# Exploring a minibinder interface with a TNase-like protein

The target was a TNase-like domain-containing protein from Bacillariophyta.

Target sequence: MGTCLSVTGGQAADQHTSPIQRNLPTGAAREKVRNVYDGDTLTLVEGARRLRLLGIDTPEIDKKQPYAEEAKQFTKKRCNKRDVWVSFEGNGYERNDKYGRLLAWVWTQSGEVGGGFLCVNEGLVAEGLATVYFPKKYPKLHNASKLIQMQTEARRARRGLWRNWKDYIVMTTPNGAAFHRRECRHLSKSTHLAERKASLALDEGLHACRTCIM

Starting minibinder: MKNKQDRELAEFILEDLAEKAGGNMEKVRQSEMPDKHLDDFGIEYTDEELEEAMERVKKRLEKRKQ

Predicted complex (target, then binder):
Amino acid sequence: MGTCLSVTGGQAADQHTSPIQRNLPTGAAREKVRNVYDGDTLTLVEGARRLRLLGIDTPEIDKKQPYAEEAKQFTKKRCNKRDVWVSFEGNGYERNDKYGRLLAWVWTQSGEVGGGFLCVNEGLVAEGLATVYFPKKYPKLHNASKLIQMQTEARRARRGLWRNWKDYIVMTTPNGAAFHRRECRHLSKSTHLAERKASLALDEGLHACRTCIM
Amino acid sequence: MKNKQDRELAEFILEDLAEKAGGNMEKVRQSEMPDKHLDDFGIEYTDEELEEAMERVKKRLEKRKQ
């Protein structure tokens, strides 16, 4: 089966969300990548600075989670020992986390006819190699809705992580960033649990509970 | 942390992480897992509050080994 797109009420072509844009964000700085640790973490040559890709979470290499190596290779193919462009989320978002890592968007030349730049963060989501990740303690990312839409498209196309994914019933809390199985051991003190399909929770930007699902 | 219930839940989660790390709280402290797991449940906290919670859990676990 070739590429098949799903849309509400018709043709899919006009609703694809692209990780490629014509111009780099204002203030993007050229940097050289020394190495790639996993799909969402790399080290720059200058200052040996570690960089964590904003807005996403790739499967854990250390836990040998499915698609962890594929996510790493996606990032490595595009970034390792190469020049990239780095831009930061503005609007009060911190540039470094408490571990000293730069929190950034990473861009490469797209390789497409007509040019453009690929956002590596977004490309990983589009290929089903990362899920969206929006910690509640940080401000909302400017492209959170775009990342969610890219994840939904990747899920519906069954790319990567979504290849064998099946929907199921989960529990959510008013303030949590995750959805949980009903029997999650840490939910016993919670009130106001809401039941919904995992697909709907994902479309709201929630991620799977690390305790009971992942 | 915002209230006693959140502190108790946070410490419960941190004990769980420490158990999975073989009792090694320093490995837990140096990873992003405490922040990720607390955020899963909507717990609001400062970095100082998280450090205090991890120290209480560490002391509690050390006492159990005695």

Nothing here was measured experimentally: all structures and outcomes came from computational prediction.

## Helix 1 and the binder's other contacts

The first design, F12Y/I13S, changed two residues in binder helix 1 that both rested against target H186. The modelled interface deteriorated sharply, and no reliable binding pose emerged. Making this nonpolar pair more polar may have weakened its packing on the histidine ring.

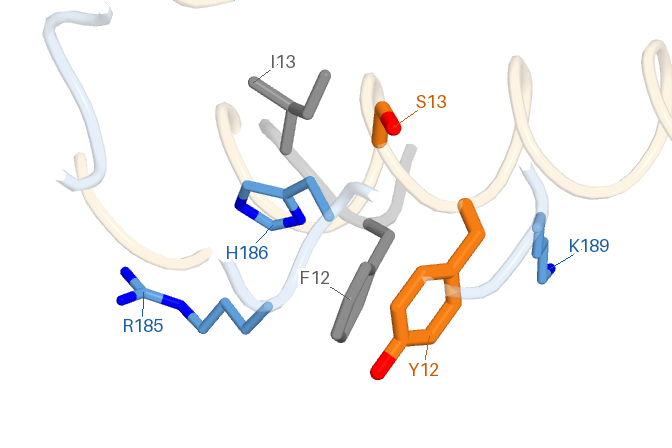
F12Y/I13S is overlaid on the earlier pose near target R185, H186 and K189, with old side chains gray, new ones orange and target residues blue. Throughout, dashed lines are the polar contacts of just the one model drawn; a bond that most other predictions lack is treated as absent in the text.

The starting sequence, still the baseline, next received G42Y/D47E. The binder's loop residue G42 had grazed target N175 and G176, while D47 in helix 4 had formed a salt bridge with target K137. This design was inferior by the score. Y42 lay against target K136 and N175, and E47 switched to target K98. Binder D40 and F41 each lost a contact, suggesting that the bulky tyrosine disturbed its neighbors.

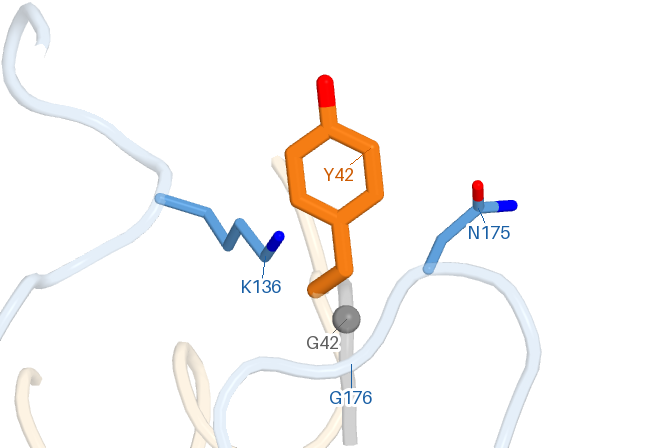
G42Y is shown with target K136, N175 and G176.

In L9R/K36R, the helix 1 leucine had leaned on target H186. K36, in helix 3, had paired with target D57 and E60 and packed against target Y133 and R210. The combination was predicted to be advantageous and became the baseline. R9 reached target K189 and hydrogen-bonded to S190, while R36 kept the D57 salt bridge, gave up E60 and gained a hydrogen bond to Y133. Arginine's reach and multiple hydrogen-bond donors plausibly suited both sites, although neither substitution was tested alone.

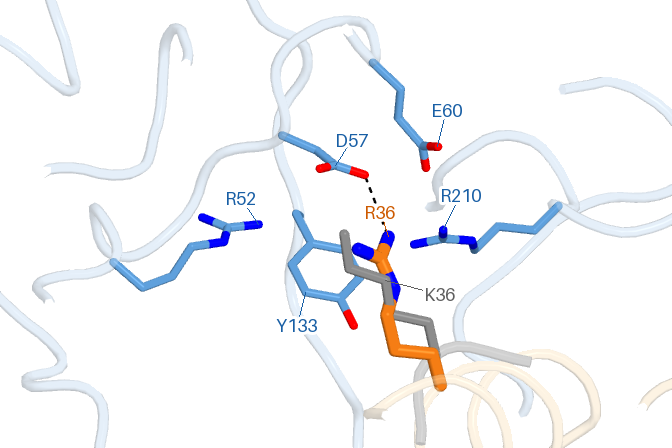
K36R is shown among target R52, D57, E60, Y133 and R210.

E8Q/I13L altered helix 1, where E8 had only brushed target K189 and I13 had packed on target H186. The pair was predicted to be harmless but no better, so the baseline stayed. Q8 had no stable partner and L13 retained the H186 contact, suggesting that another nonpolar side chain could serve at position 13.

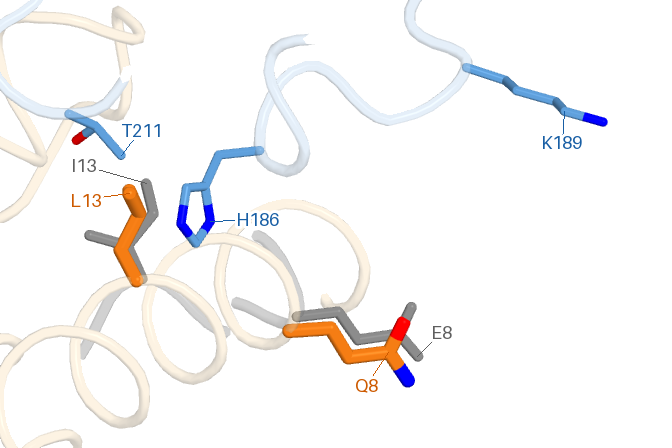
E8Q/I13L is shown with target H186, K189 and T211.

## The charged face of helix 3

Q5A/D35Y came next. Q5 in helix 1 had hydrogen-bonded to the backbone of target K189, and D35 in helix 3 had bridged target K98 and K137 while hydrogen-bonding to Y99. The result was computed to be unfavorable. A5 made no lasting contact, and Y35 engaged only K98, through packing and a hydrogen bond. Removing a negative charge from between two lysines was a likely cost.

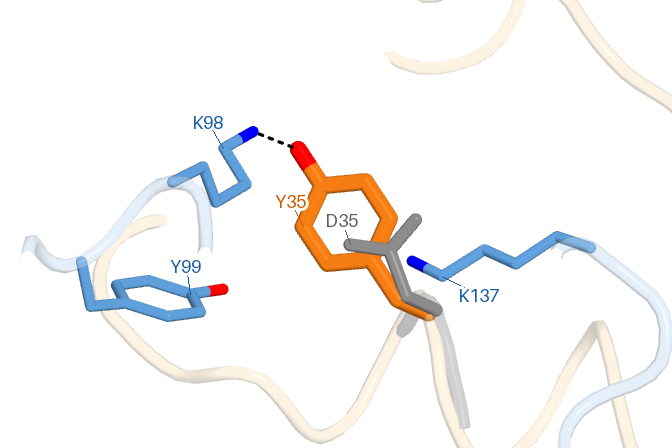
D35Y is shown with target K98, Y99 and K137.

E32K/R36Y replaced two charged residues of helix 3. E32 had packed on target Y99 and paired with R101, whereas R36 had engaged target D57, Y133 and R210. This design was far inferior by the score. K32 placed a positive charge near target R50 and R101, and Y36 hydrogen-bonded to R101 but lost D57 and Y133. Repulsion and the two missing salt bridges probably contributed.

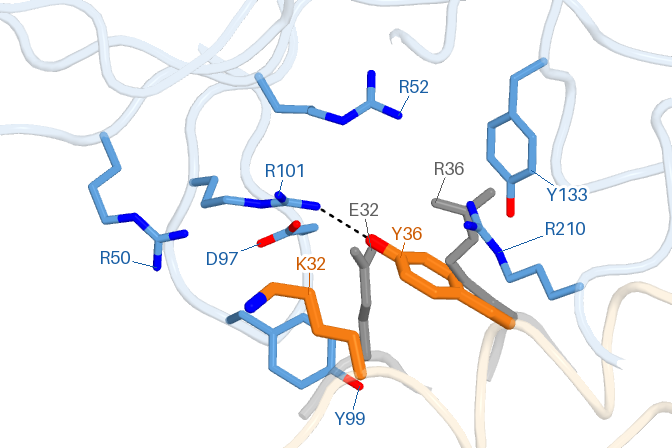
E32K/R36Y is shown with target R50, R52, D97, Y99, R101, Y133 and R210.

E32M/D39V exchanged the same glutamate, along with D39, which had packed on target P135 and K136 and hydrogen-bonded to the backbone of K136 and K137. The substitutions were predicted to be very damaging. M32 found no consistent partner. V39 kept P135 and a backbone bond to target A177, but a valine side chain cannot accept hydrogen bonds. Both sites appeared to prefer polar partners.

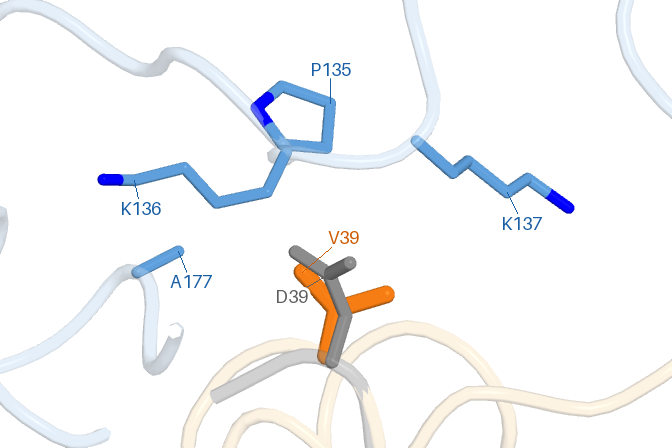
D39V is shown with target P135, K136, K137 and A177.

## Around target H186 and the nearby loops

F12V/I13Y returned to helix 1, where both residues had contacted target H186 and F12 had also reached K189. The score was essentially unchanged, and the baseline was retained. V12 only skimmed the target, but Y13 packed on H186, now joined by binder H37. These contacts may have compensated for the smaller residue at position 12.

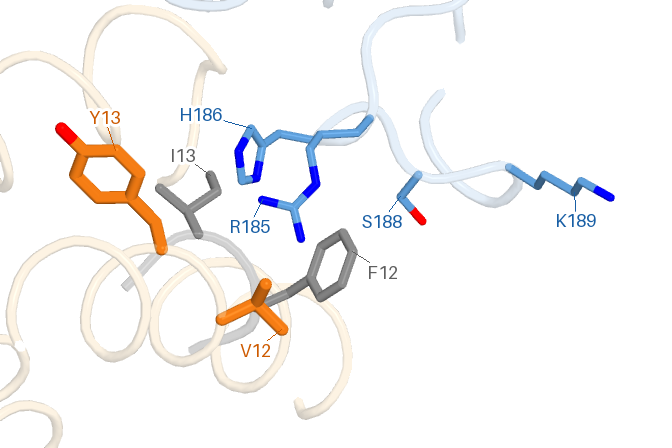
F12V/I13Y is shown with target R185, H186, S188 and K189.

I13T/L50K changed the isoleucine on target H186 and a helix 4 leucine that had scarcely reached target K98. The modelled interface deteriorated severely, leaving no dependable pose. Threonine may have been too small and polar for H186, or the new lysine may have repelled K98 or unsettled the binder's fold.

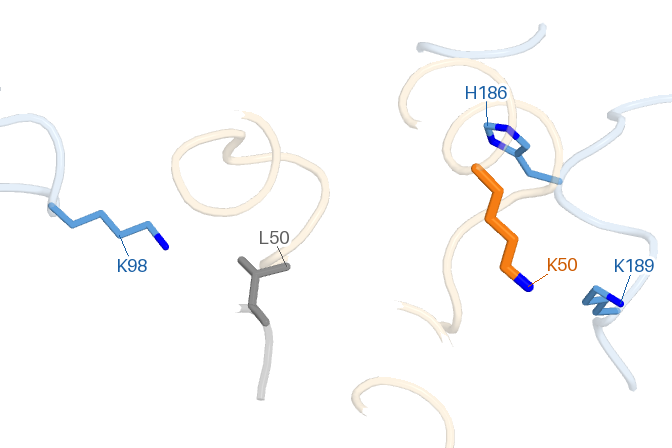
L50K is overlaid on the earlier pose, with target K98, H186 and K189.

F41Y/G42A altered the end of helix 3 and the following loop. F41 had nestled among target H180, C184, H186, L187 and C209, while G42 had lightly touched target residues 173–176. The pair was predicted to be tolerated, without a gain, and was not kept. Y41 preserved that packing and added target T211, and A42 remained peripheral. The pocket seemed to accept either aromatic ring.

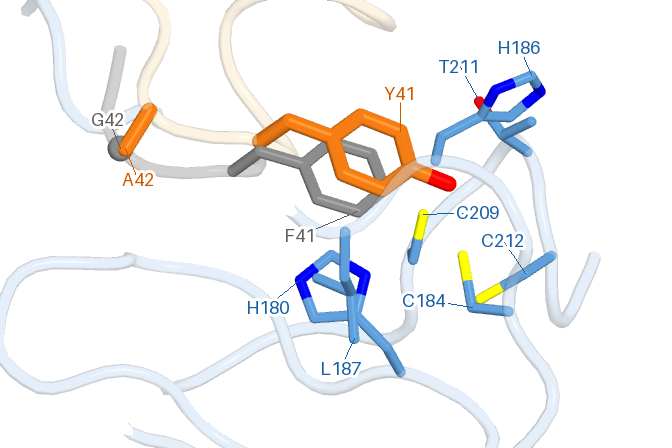
F41Y/G42A is shown with target H180, C184, H186, L187, C209, T211 and C212.

Q5S/D40N replaced the glutamine bonded to the backbone of target K189, plus a helix 3 aspartate that had made backbone hydrogen bonds with target A177 and A178 and a hydrogen bond to H207. The modelled interface improved, making this the new baseline. S5 had no persistent contact, while N40 kept the A177 and H207 bonds and packed on A178. Elsewhere, binder F12 moved from target H186 to S188, K20 reached target T211, and H37 met target H186. D40 had already lost its salt bridge to target R210 with L9R/K36R, so its charge may have been dispensable, but the contacts did not clearly explain the gain.

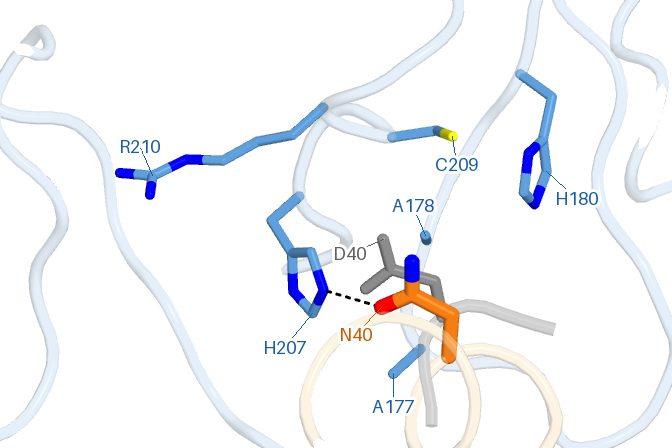
D40N is shown with target A177, A178, H180, H207, C209 and R210.

## Helix 3 and the helices beside it

R36T/F41L shrank two residues of helix 3. R36 had contacted target D57, Y133 and R210, and F41 had packed against target T173, H180, H186 and L187. The design was computed to be highly unfavorable. T36 made only glancing contact with Y133, and L41 no longer reached L187. The shorter side chains probably sacrificed both charge pairing and pocket filling.

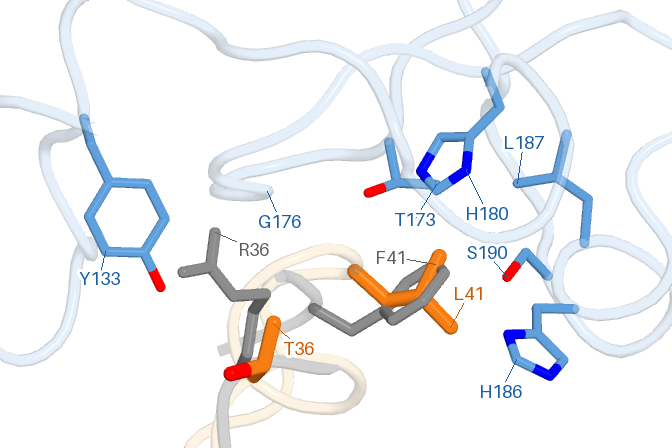
R36T/F41L is shown with target Y133, T173, G176, H180, H186, L187 and S190.

In M33S/L50V, the helix 3 methionine had lain against target R210, and L50 had been at the fringe of target K98. The score marked this design as much inferior. The binder shifted, with S33 just grazing target Y99 and V50 lacking a stable contact. Methionine's long nonpolar chain may have helped hold the pose by packing along the arginine.

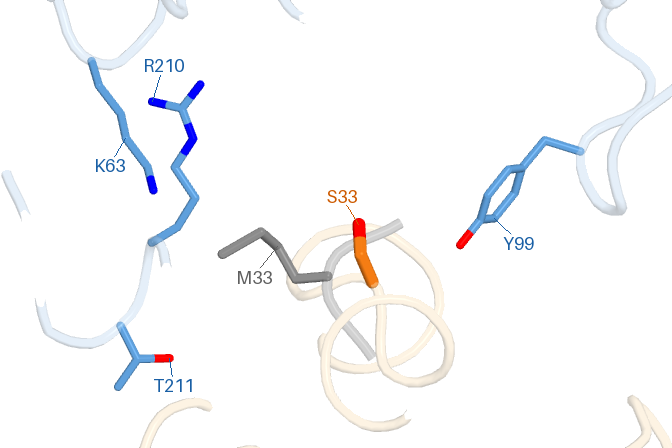
M33S is shown with target K63, Y99, R210 and T211.

D16M/D39S replaced two aspartates. D16 in helix 1 had formed a salt bridge with target R185 and a hydrogen bond with H186, and D39 had gripped the target's P135–K137 loop. The pair was predicted to be very harmful, and the model settled on no trustworthy pose. Losing two negative charges that faced basic patches was a plausible cause.

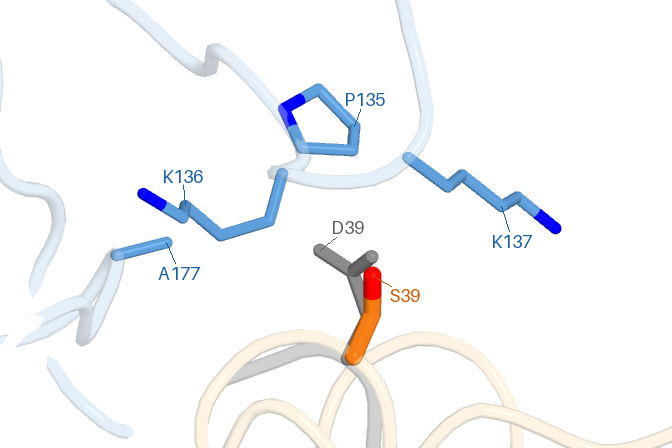
D39S is overlaid on the earlier pose, with target P135, K136, K137 and A177.

M33A/D39E shortened the side chain on target R210 and lengthened the one bonded to the backbone of target K136 and K137. The modelled interface deteriorated markedly. A33 lost its contact. E39 gained a salt bridge to K137 and a hydrogen bond to target Y133, but lacked aspartate's bonds to the loop backbone. Side-chain length may therefore have mattered alongside charge, although M33A could also have accounted for the decline.

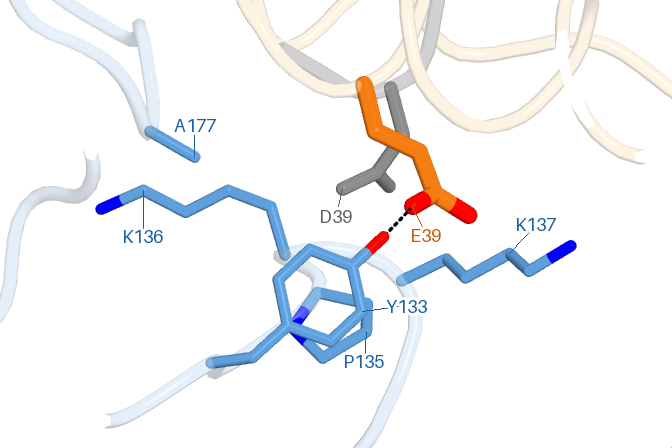
D39E is shown with target Y133, P135, K136, K137 and A177.

K20Y/E32I changed a helix 1 lysine that had rested on target T211 and the glutamate that now bridged target R101 and R210. The outcome was computed to be strongly unfavorable. In a shifted pose, Y20 packed on target R185, I32 had no steady partner, and binder D35 lost its bonds to target K98 and Y99. As in the other designs that altered position 32, the missing acid was a likely factor.

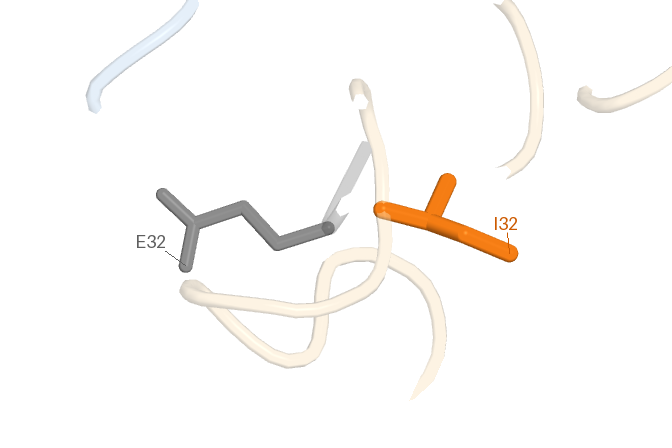
E32I is shown with the old binder overlaid on the new pose and no target residue close enough to draw.

I13T/M33A trimmed the side chains that had packed on target H186 and R210, respectively. The combination was predicted to be severely damaging and yielded no credible pose. Both substitutions had appeared in other poorly scoring designs, which suggested, without isolating either, that nonpolar bulk mattered at these positions.

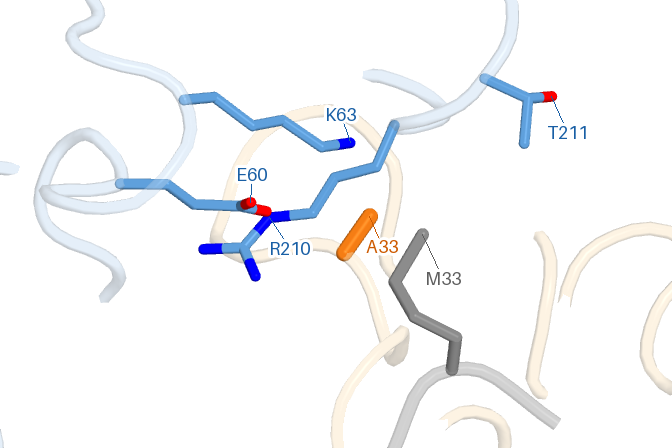
M33A is overlaid on the earlier pose, with target E60, K63, R210 and T211.

D16Q/H37W replaced the aspartate bonded to target R185 and H186, together with a helix 3 histidine fitted among target H186, C209, R210 and T211. This design was greatly inferior by the score, and its pose was unresolved. Glutamine could not form the salt bridge, and tryptophan may have been too large for the site.

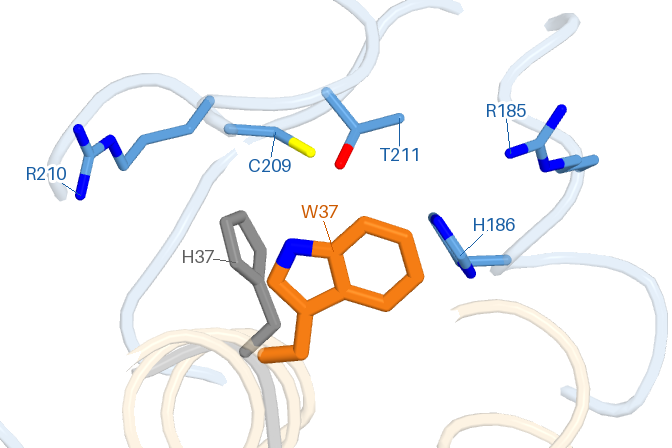
H37W is shown with target R185, H186, C209, R210 and T211.

## The interface as a whole

The best design carried Q5S/L9R/K36R/D40N. It was far superior to the start by the score, and its interface was predicted with confidence.

Final sequence: MKNKSDRERAEFILEDLAEKAGGNMEKVRQSEMPDRHLDNFGIEYTDEELEEAMERVKKRLEKRKQ

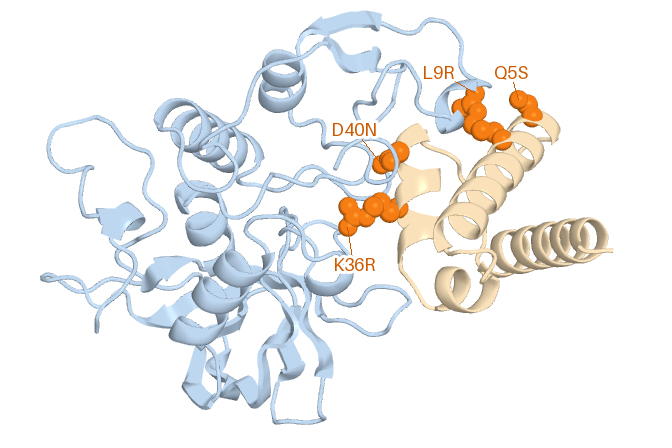
The final complex shows the target in pale blue, the binder in pale orange and the substituted side chains as orange spheres.

Because substitutions came in pairs, the preferences at single positions remained inferences. The predictions favored acidic binder residues against this largely basic surface: D16 for target R185, E32 for target R101 and R210, D35 and D47 for target K98, and D39 for the backbone of target K136 and K137. They also favored arginine at position 9, near target K189, and at 36, opposite target D57, with neutral asparagine at 40 beside target H207.

For packing, the predictions favored isoleucine, leucine or tyrosine at position 13 against target H186, methionine at 33 along target R210, histidine at 37, and an aromatic ring at 41 in the pocket formed by target H180, H186 and L187. Positions 5, 8 and 12 appeared more permissive. The changes to avoid, according to the model, were removing the acids at 16, 32, 35 or 39, placing small polar residues at 13, shortening 33 or 36, and adding large rings at 37 or 42.